User: This nanobody covers a mostly helical patch on enamine/imine deaminase, along with neighboring loop residues.

Target: MSIERLETGARMSRIVKHNGTVYLCGQVCSDAEQNITEQTQTMLNKVEALLEQAGSSKKHMLSATIYVKSMEYFADMNAVWDAWVPEGYAPARACVEAKMARDALLVEISVVAALK

Starting nanobody: QVQLQESGGGLVQAGGSLRLSCAASGRTDSINTIAWFRQTPGKEREFVAAIIFRSGSTLYADSVKGRLTISRGNAKNTVSLQMNVLKPDDTAVYYCAASLLDSDVRYAYWGQGTQVTVSS

Co-folded model of the target and the binder:
Amino acid sequence: MSIERLETGARMSRIVKHNGTVYLCGQVCSDAEQNITEQTQTMLNKVEALLEQAGSSKKHMLSATIYVKSMEYFADMNAVWDAWVPEGYAPARACVEAKMARDALLVEISVVAALK
Amino acid sequence: QVQLQESGGGLVQAGGSLRLSCAASGRTDSINTIAWFRQTPGKEREFVAAIIFRSGSTLYADSVKGRLTISRGNAKNTVSLQMNVLKPDDTAVYYCAASLLDSDVRYAYWGQGTQVTVSS
Repeated sequence: MSIERLETGARMSRIVKHNGTVYLCGQVCSDAEQNITEQTQTMLNKVEALLEQAGSSKKHMLSATIYVKSMEYFADMNAVWDAWVPEGYAPARACVEAKMARDALLVEISVVAALK
Repeated sequence: QVQLQESGGGLVQAGGSLRLSCAASGRTDSINTIAWFRQTPGKEREFVAAIIFRSGSTLYADSVKGRLTISRGNAKNTVSLQMNVLKPDDTAVYYCAASLLDSDVRYAYWGQGTQVTVSS
């Protein structure tokens, strides 16, 4: 099965598709000046848009790994996640603390999904 | 361990307003979020709005943004949903739900629901 890469730059592809599986590059907020609630909201909006572009959806997520800058953000991040995930369609999820690539980033997500 | 009771539903003309209330009782110290969901017969239950108890931050579904406002109520452990400029598409049973801080169950507790009917 061929590998399809979309929006490929020098360092990474934003979407990789292979064998009915979609891999997104790590997603972060639209504006790192935002608080954790807004950073999570805009991050998940971007995930949803890329999944739809790839022929997937948030109902087709298989795996999600969420990185938070500090566990102090865990409850606020979860409130956004819980509102966003459709009932009955939660992916296999892990959430861990990690140092971010930029200091202002509070949250990042890595998503693997199935095609529709 | 947590009980939720909705109130304030009813019949209203399009363009009108209603205020829903959700009262939480029992062991409320572990609540992270109070949220409102709604459901019409034959459709999936959909998220409407939420308030995060620790921060006071609010979240809204795109379909209701700008028309509905969630806030803490006057009484302890109550949450209000002010619904303005109501449309017939807002007709549904509205449920109050609570999530807990350290639970792997998203919304562990649910109220019985209150009917909102918007006539054209």

What holds them together?

Expert: The structures are models, so every contact and binding effect is a prediction rather than a measurement. Numbering is sequential along each chain. The binder's Asn32 in CDR1, Ile52 and Leu59 in CDR2, Arg106 and Tyr107 in CDR3, and framework Phe47 line the target helix from Ala75 to Ala83. Binder Glu44, Arg45 and Arg54 form salt bridges with target Lys59, Glu87 and Asp76, respectively.

User: Binder Arg106 rests against target Asp82 and hydrogen-bonds to the Asp82 and Val85 backbones. What does p.Arg106Val do?

Expert: Predicted binding is weaker, and no reliable pose emerges. Valine's side chain cannot make those bonds, which may contribute.

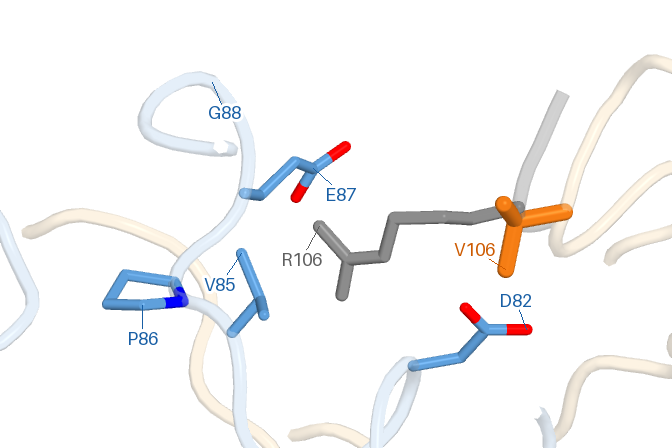
Here p.Arg106Val appears with the old side chain gray, the new one orange, and target residues including Asp82 and Val85 blue. These views use one predicted model apiece and draw its polar contacts as dashes; the discussion ignores those that don't recur across predictions.

User: What about p.Leu59Tyr + p.Arg106Tyr? Binder Leu59 touches target Ala79 and Val80.

Expert: This candidate ranks far worse than the start. Its placement is uncertain, and neither mutation can be blamed separately.

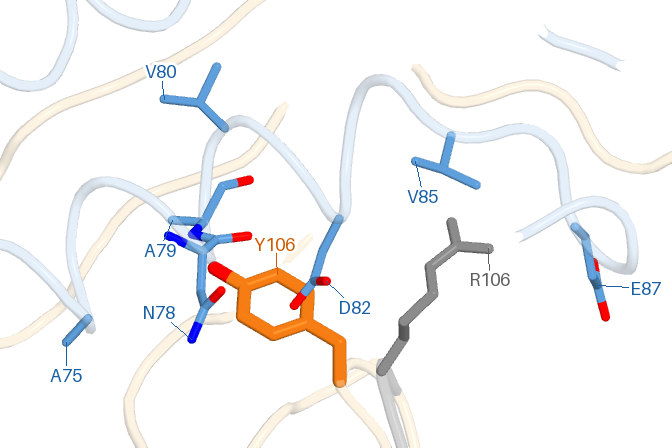
The p.Arg106Tyr mutation is overlaid on the earlier pose, near target Asp82 and Val85.

User: And p.Leu101Ile, where the CDR3 leucine grazes target Ala75?

Expert: The ranking is essentially unchanged, so the start remains the current lead. Isoleucine makes no lasting contact and binder Leu59 loses target Ala79, suggesting these contacts matter little here.

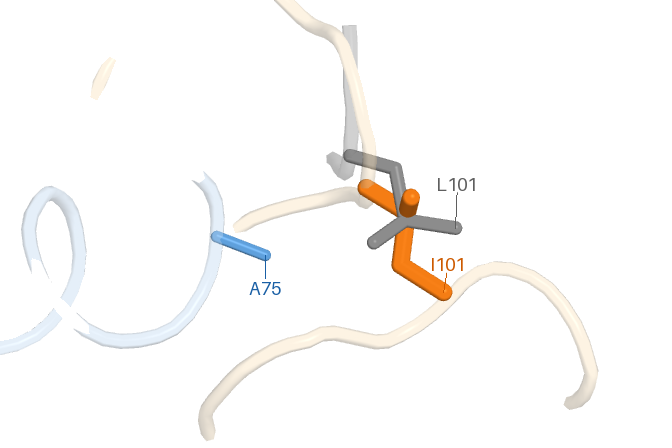
The p.Leu101Ile mutation is shown with target Ala75.

User: How does p.Arg106Leu fare, replacing the arginine bonded to target Asp82 and Val85?

Expert: It is computed to be highly unfavorable, with no dependable pose. Like valine, leucine puts a hydrophobic group where polar backbone contacts were, a possible mismatch.

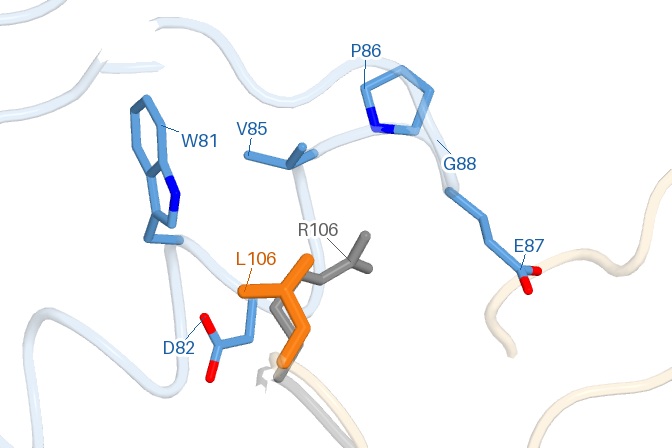
Target Asp82 and Val85 accompany p.Arg106Leu.

User: Binder Tyr107 lies against target Asp82. What happens with p.Tyr107Asn?

Expert: Predicted binding is much weaker. The pose is unresolved, but asparagine probably cannot replace the ring's broad packing surface.

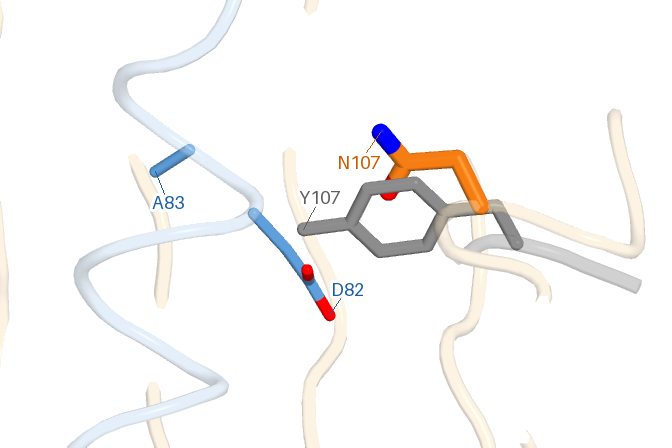
Target Asp82 and Ala83 appear beside p.Tyr107Asn.

User: And p.Ile52Thr, where isoleucine contacts target Asp76 and Ala79?

Expert: It ranks worse and cannot be placed reliably. The smaller, more polar threonine may cover the helix less well.

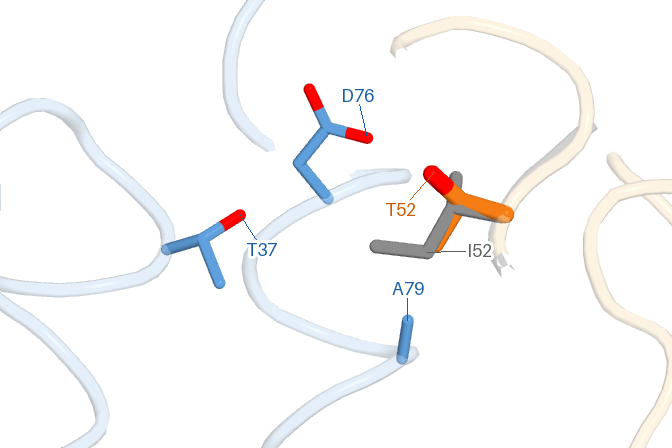
This view shows p.Ile52Thr with target Thr37, Asp76 and Ala79.

User: What about p.Leu59Ser + p.Tyr107His? The leucine meets target Ala79 and Val80, and the tyrosine meets Asp82.

Expert: The pair is computed to be very unfavorable, leaving the pose uncertain. Both side chains shrink, so either could cost packing.

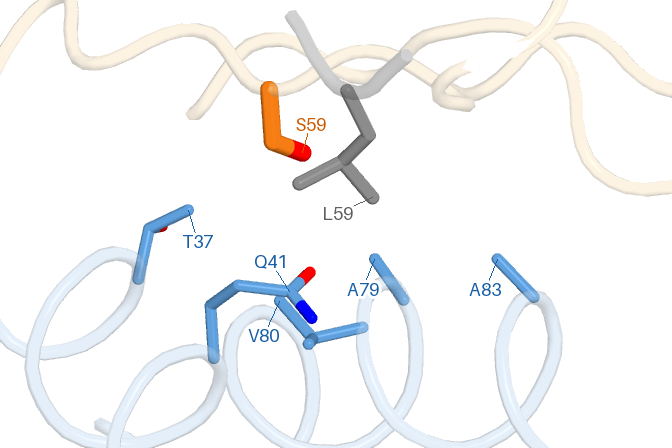
The p.Leu59Ser mutation is drawn with target Ala79 and Val80.

User: And p.Phe53Trp + p.Arg106Gly? Binder Phe53 in CDR2 has no stable contact, while Arg106 bonds to target Asp82 and Val85.

Expert: Predicted binding is stronger, and this becomes the current lead. Trp53 also lacks a stable contact, and Gly106 only brushes target Asp82. Binder Glu44 gains a hydrogen bond to target Tyr89, while binder Leu59 loses target Ala79.

The arginine's bonds are therefore dispensable in this combination. Glycine might allow a loop shape that valine, leucine and tyrosine do not, but neither mutation is tested alone, so neither earns the credit.

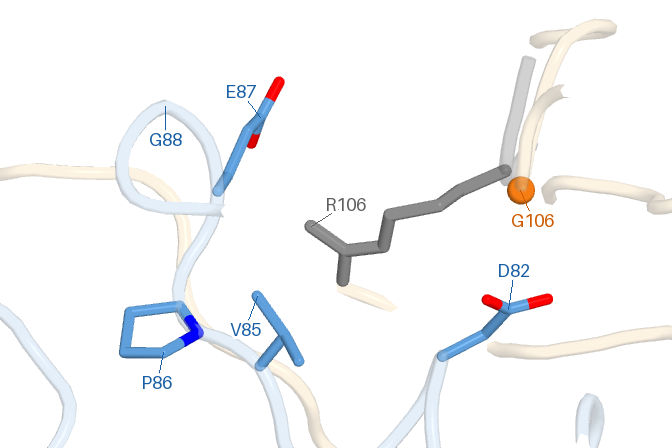
Target Asp82 and Val85 are shown around p.Arg106Gly.

User: On that background, what does p.Leu101Ser do to the leucine skimming target Ala75?

Expert: The candidate ranks worse. Serine has no persistent contact, but neither does the tolerated isoleucine, so contacts do not explain the difference.

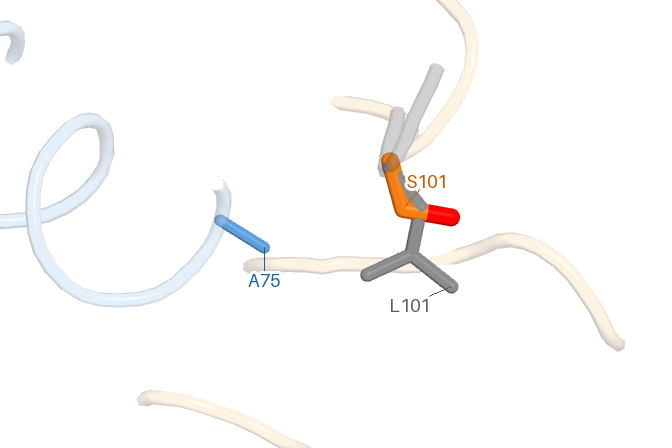
Target Ala75 is drawn with p.Leu101Ser.

User: What if p.Tyr107Gln replaces the ring against target Asp82?

Expert: Predicted binding is far weaker, with no trustworthy pose. As with asparagine, an amide seems a poor substitute for the aromatic surface.

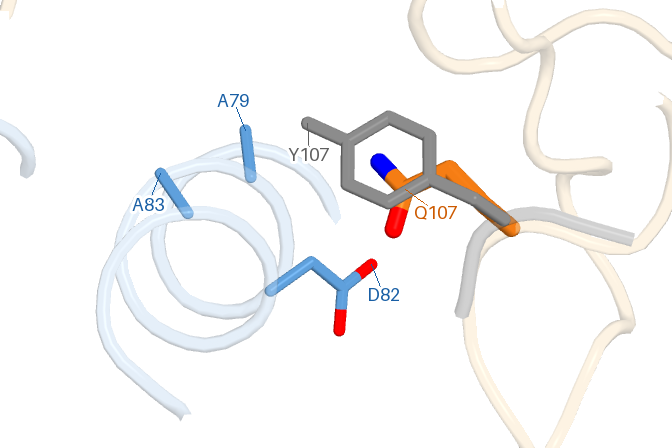
The p.Tyr107Gln mutation appears with target Ala79, Asp82 and Ala83.

User: Binder Asn32 touches target Ala75 and hydrogen-bonds to its backbone. How about p.Asn32Ala?

Expert: That ranks far worse. No pose is convincing, and losing the side chain's hydrogen bond is a plausible cause.

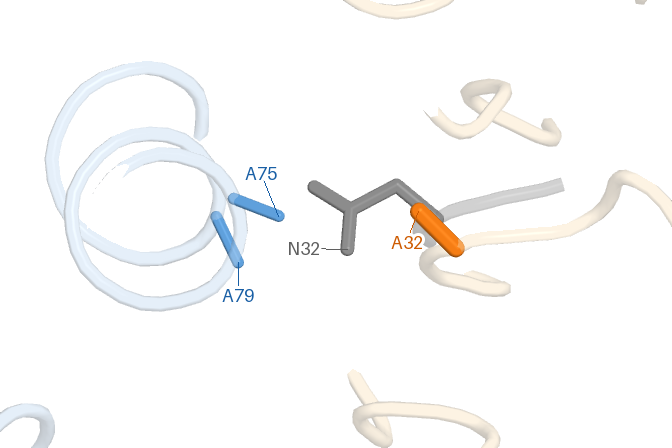
Target Ala75 and Ala79 accompany p.Asn32Ala.

User: In the current lead, Leu59 contacts target Gln41 and Val80. What about p.Leu59Thr?

Expert: It is computed to be strongly unfavorable. The placement is unclear, though threonine may be too short and polar to cover this patch.

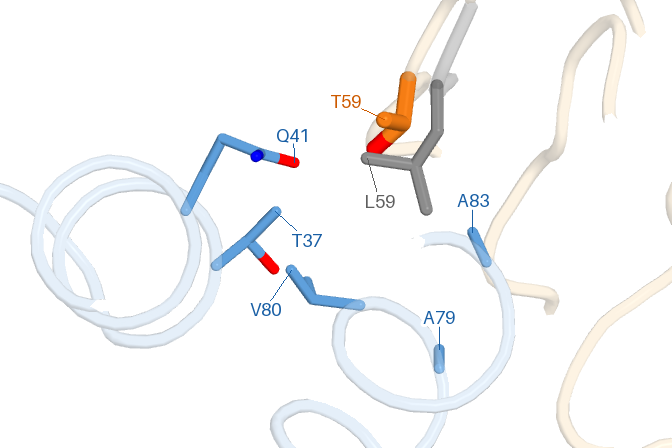
This view shows p.Leu59Thr with target Gln41 and Val80.

User: And p.Ile34Val, at a CDR1 position without a consistent target contact?

Expert: Predicted binding is about the same, and the mutation is not kept. Valine also stays off the interface, probably explaining the tolerance.

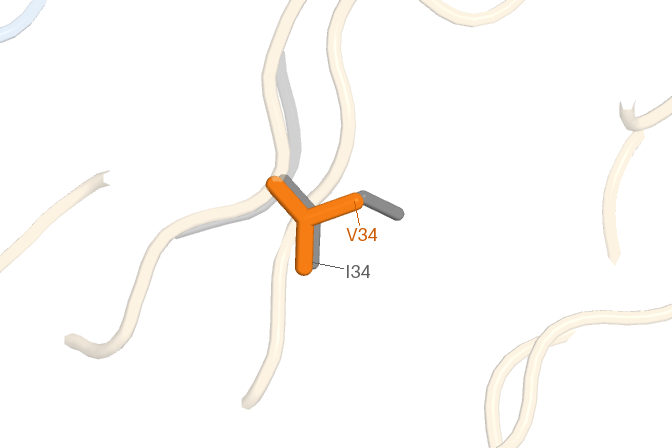
The p.Ile34Val mutation has no target residue near enough to draw.

User: What does p.Asn32Ile do, replacing the asparagine bonded to target Ala75?

Expert: It ranks much worse, without a settled pose. Together with alanine, this suggests that nonpolar groups cannot stand in for the amide.

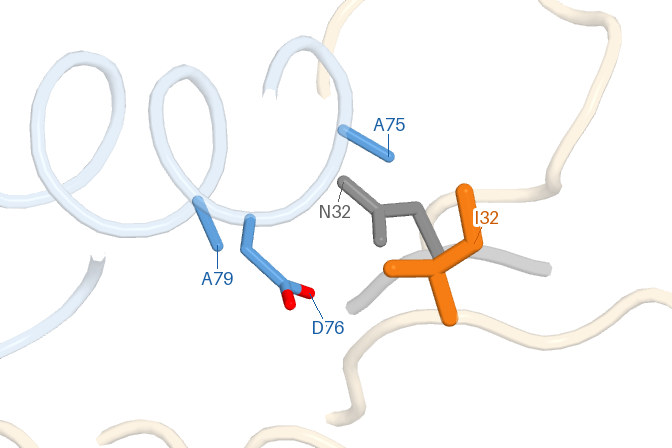
Target Ala75, Asp76 and Ala79 appear with p.Asn32Ile.

User: Binder Ser99 in CDR3 just reaches target Asp82. What about p.Ser99His?

Expert: It is computed to be favorable and joins the current lead. Histidine lies against target Asn78, Ala79 and Asp82 and hydrogen-bonds to Asp82, so its polar ring probably fills space that serine leaves open.

Binder Thr33 and Phe37 gain packing against target Ala79 and Ala83, respectively, and binder Asn32 shifts its hydrogen bond from target Ala75 to Asp76. Binder Glu44 loses its bond to target Tyr89, and binder Ile52 loses target Ala79.

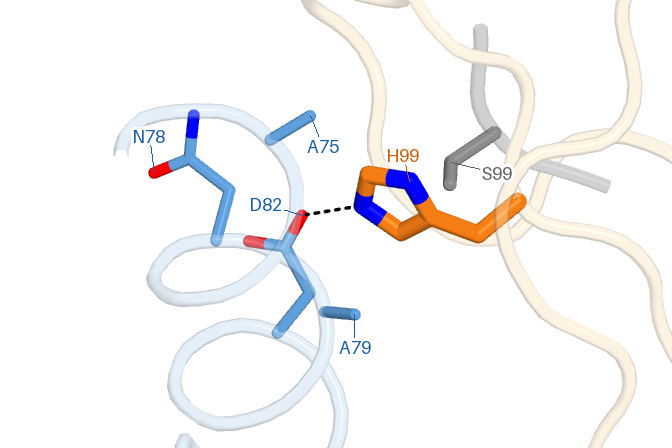
The p.Ser99His mutation is shown with target Asn78, Ala79 and Asp82.

User: With binder Asn32 now bonded to target Asp76, how does p.Asn32Pro fare?

Expert: Predicted binding is much weaker. Proline holds no steady contact and, like alanine and isoleucine, lacks the hydrogen-bonding side chain this position appears to need.

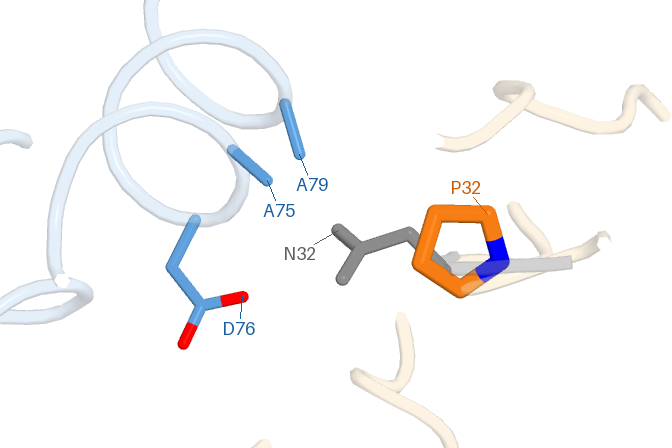
Target Ala75, Asp76 and Ala79 are drawn around p.Asn32Pro.

User: Binder Ser57 in CDR2 hydrogen-bonds to target Asn35 and touches Thr37. And p.Ser57Lys?

Expert: This candidate ranks far worse. Lysine touches target Asn35 but loses the hydrogen bond and the Thr37 contact, although binder Asn32 regains its bond to the target Ala75 backbone. A long, charged chain probably fits poorly where a small hydroxyl serves.

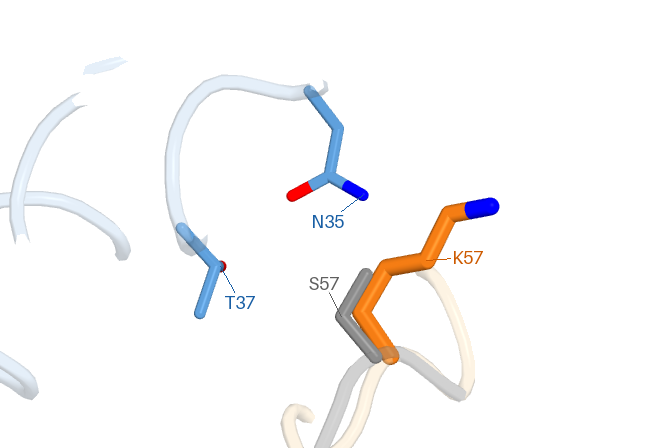
Target Asn35 and Thr37 accompany p.Ser57Lys.

User: What about p.Leu59Trp, at the leucine against target Gln41 and Val80?

Expert: It ranks better and becomes the current lead. Tryptophan spans target Thr37, Gln41, Ala79 and Val80. Binder Ile52 gains packing against target Asp76, while binder Ser57 loses target Thr37. The broad ring likely bridges the two helices better than smaller residues do. The earlier tyrosine comes paired with another mutation, so it says little about aromatics here.

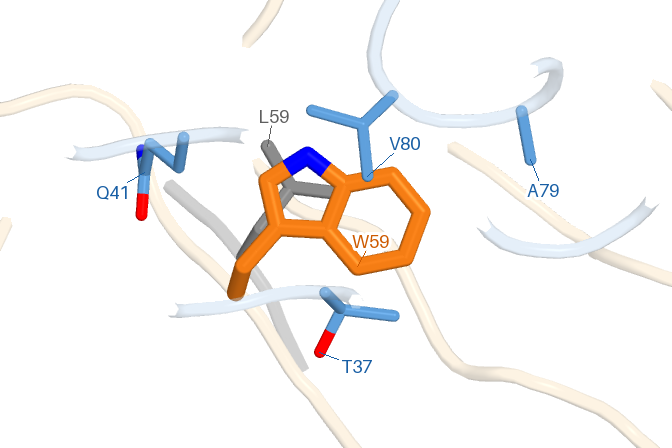
The p.Leu59Trp mutation appears with target Thr37, Gln41, Ala79 and Val80.

User: Which design is best overall?

Expert: The candidate carrying p.Phe53Trp + p.Leu59Trp + p.Ser99His + p.Arg106Gly ranks far better than the start and has a confidently predicted interface.

Its sequence: QVQLQESGGGLVQAGGSLRLSCAASGRTDSINTIAWFRQTPGKEREFVAAIIWRSGSTWYADSVKGRLTISRGNAKNTVSLQMNVLKPDDTAVYYCAAHLLDSDVGYAYWGQGTQVTVSS

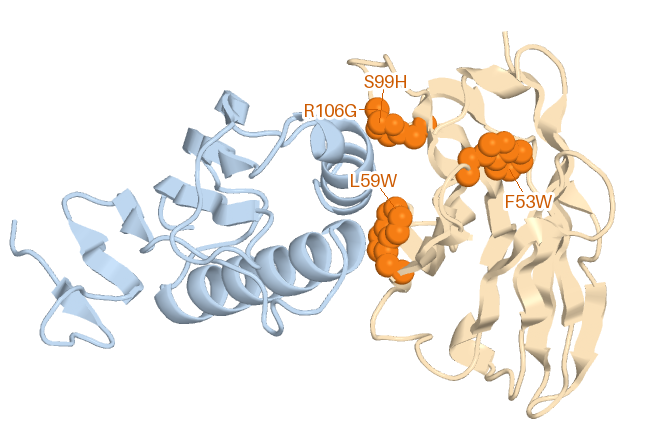
The final complex shows the target in pale blue, the binder in pale orange, and side chains changed from the start as orange spheres.

User: What does this target want from a binder?

Expert: The predictions favor broad packing over target Ala79, Val80 and Ala83, with polar partners around it. On the binder, that means a large ring at Trp59, hydrogen-bonding rings at His99 and Tyr107, and hydrophobic support from Ile52, Phe37 and Phe47. In the final model, Tyr107 covers target Ala79, Asp82 and Ala83 and bonds to the Ala79 backbone.

Compact polar side chains are favored at binder Asn32 and Ser57, which bond to target Asp76 and Asn35. Framework Glu44 and Arg45 retain salt bridges to target Lys59 and Glu87, though no mutation tests them. Binder Trp53 and Gly106 are supported only as a pair.

The predictions disfavor nonpolar replacements at binder position 32, lysine at 57, valine or leucine at 106, and smaller polar residues at 52, 59, 101 and 107.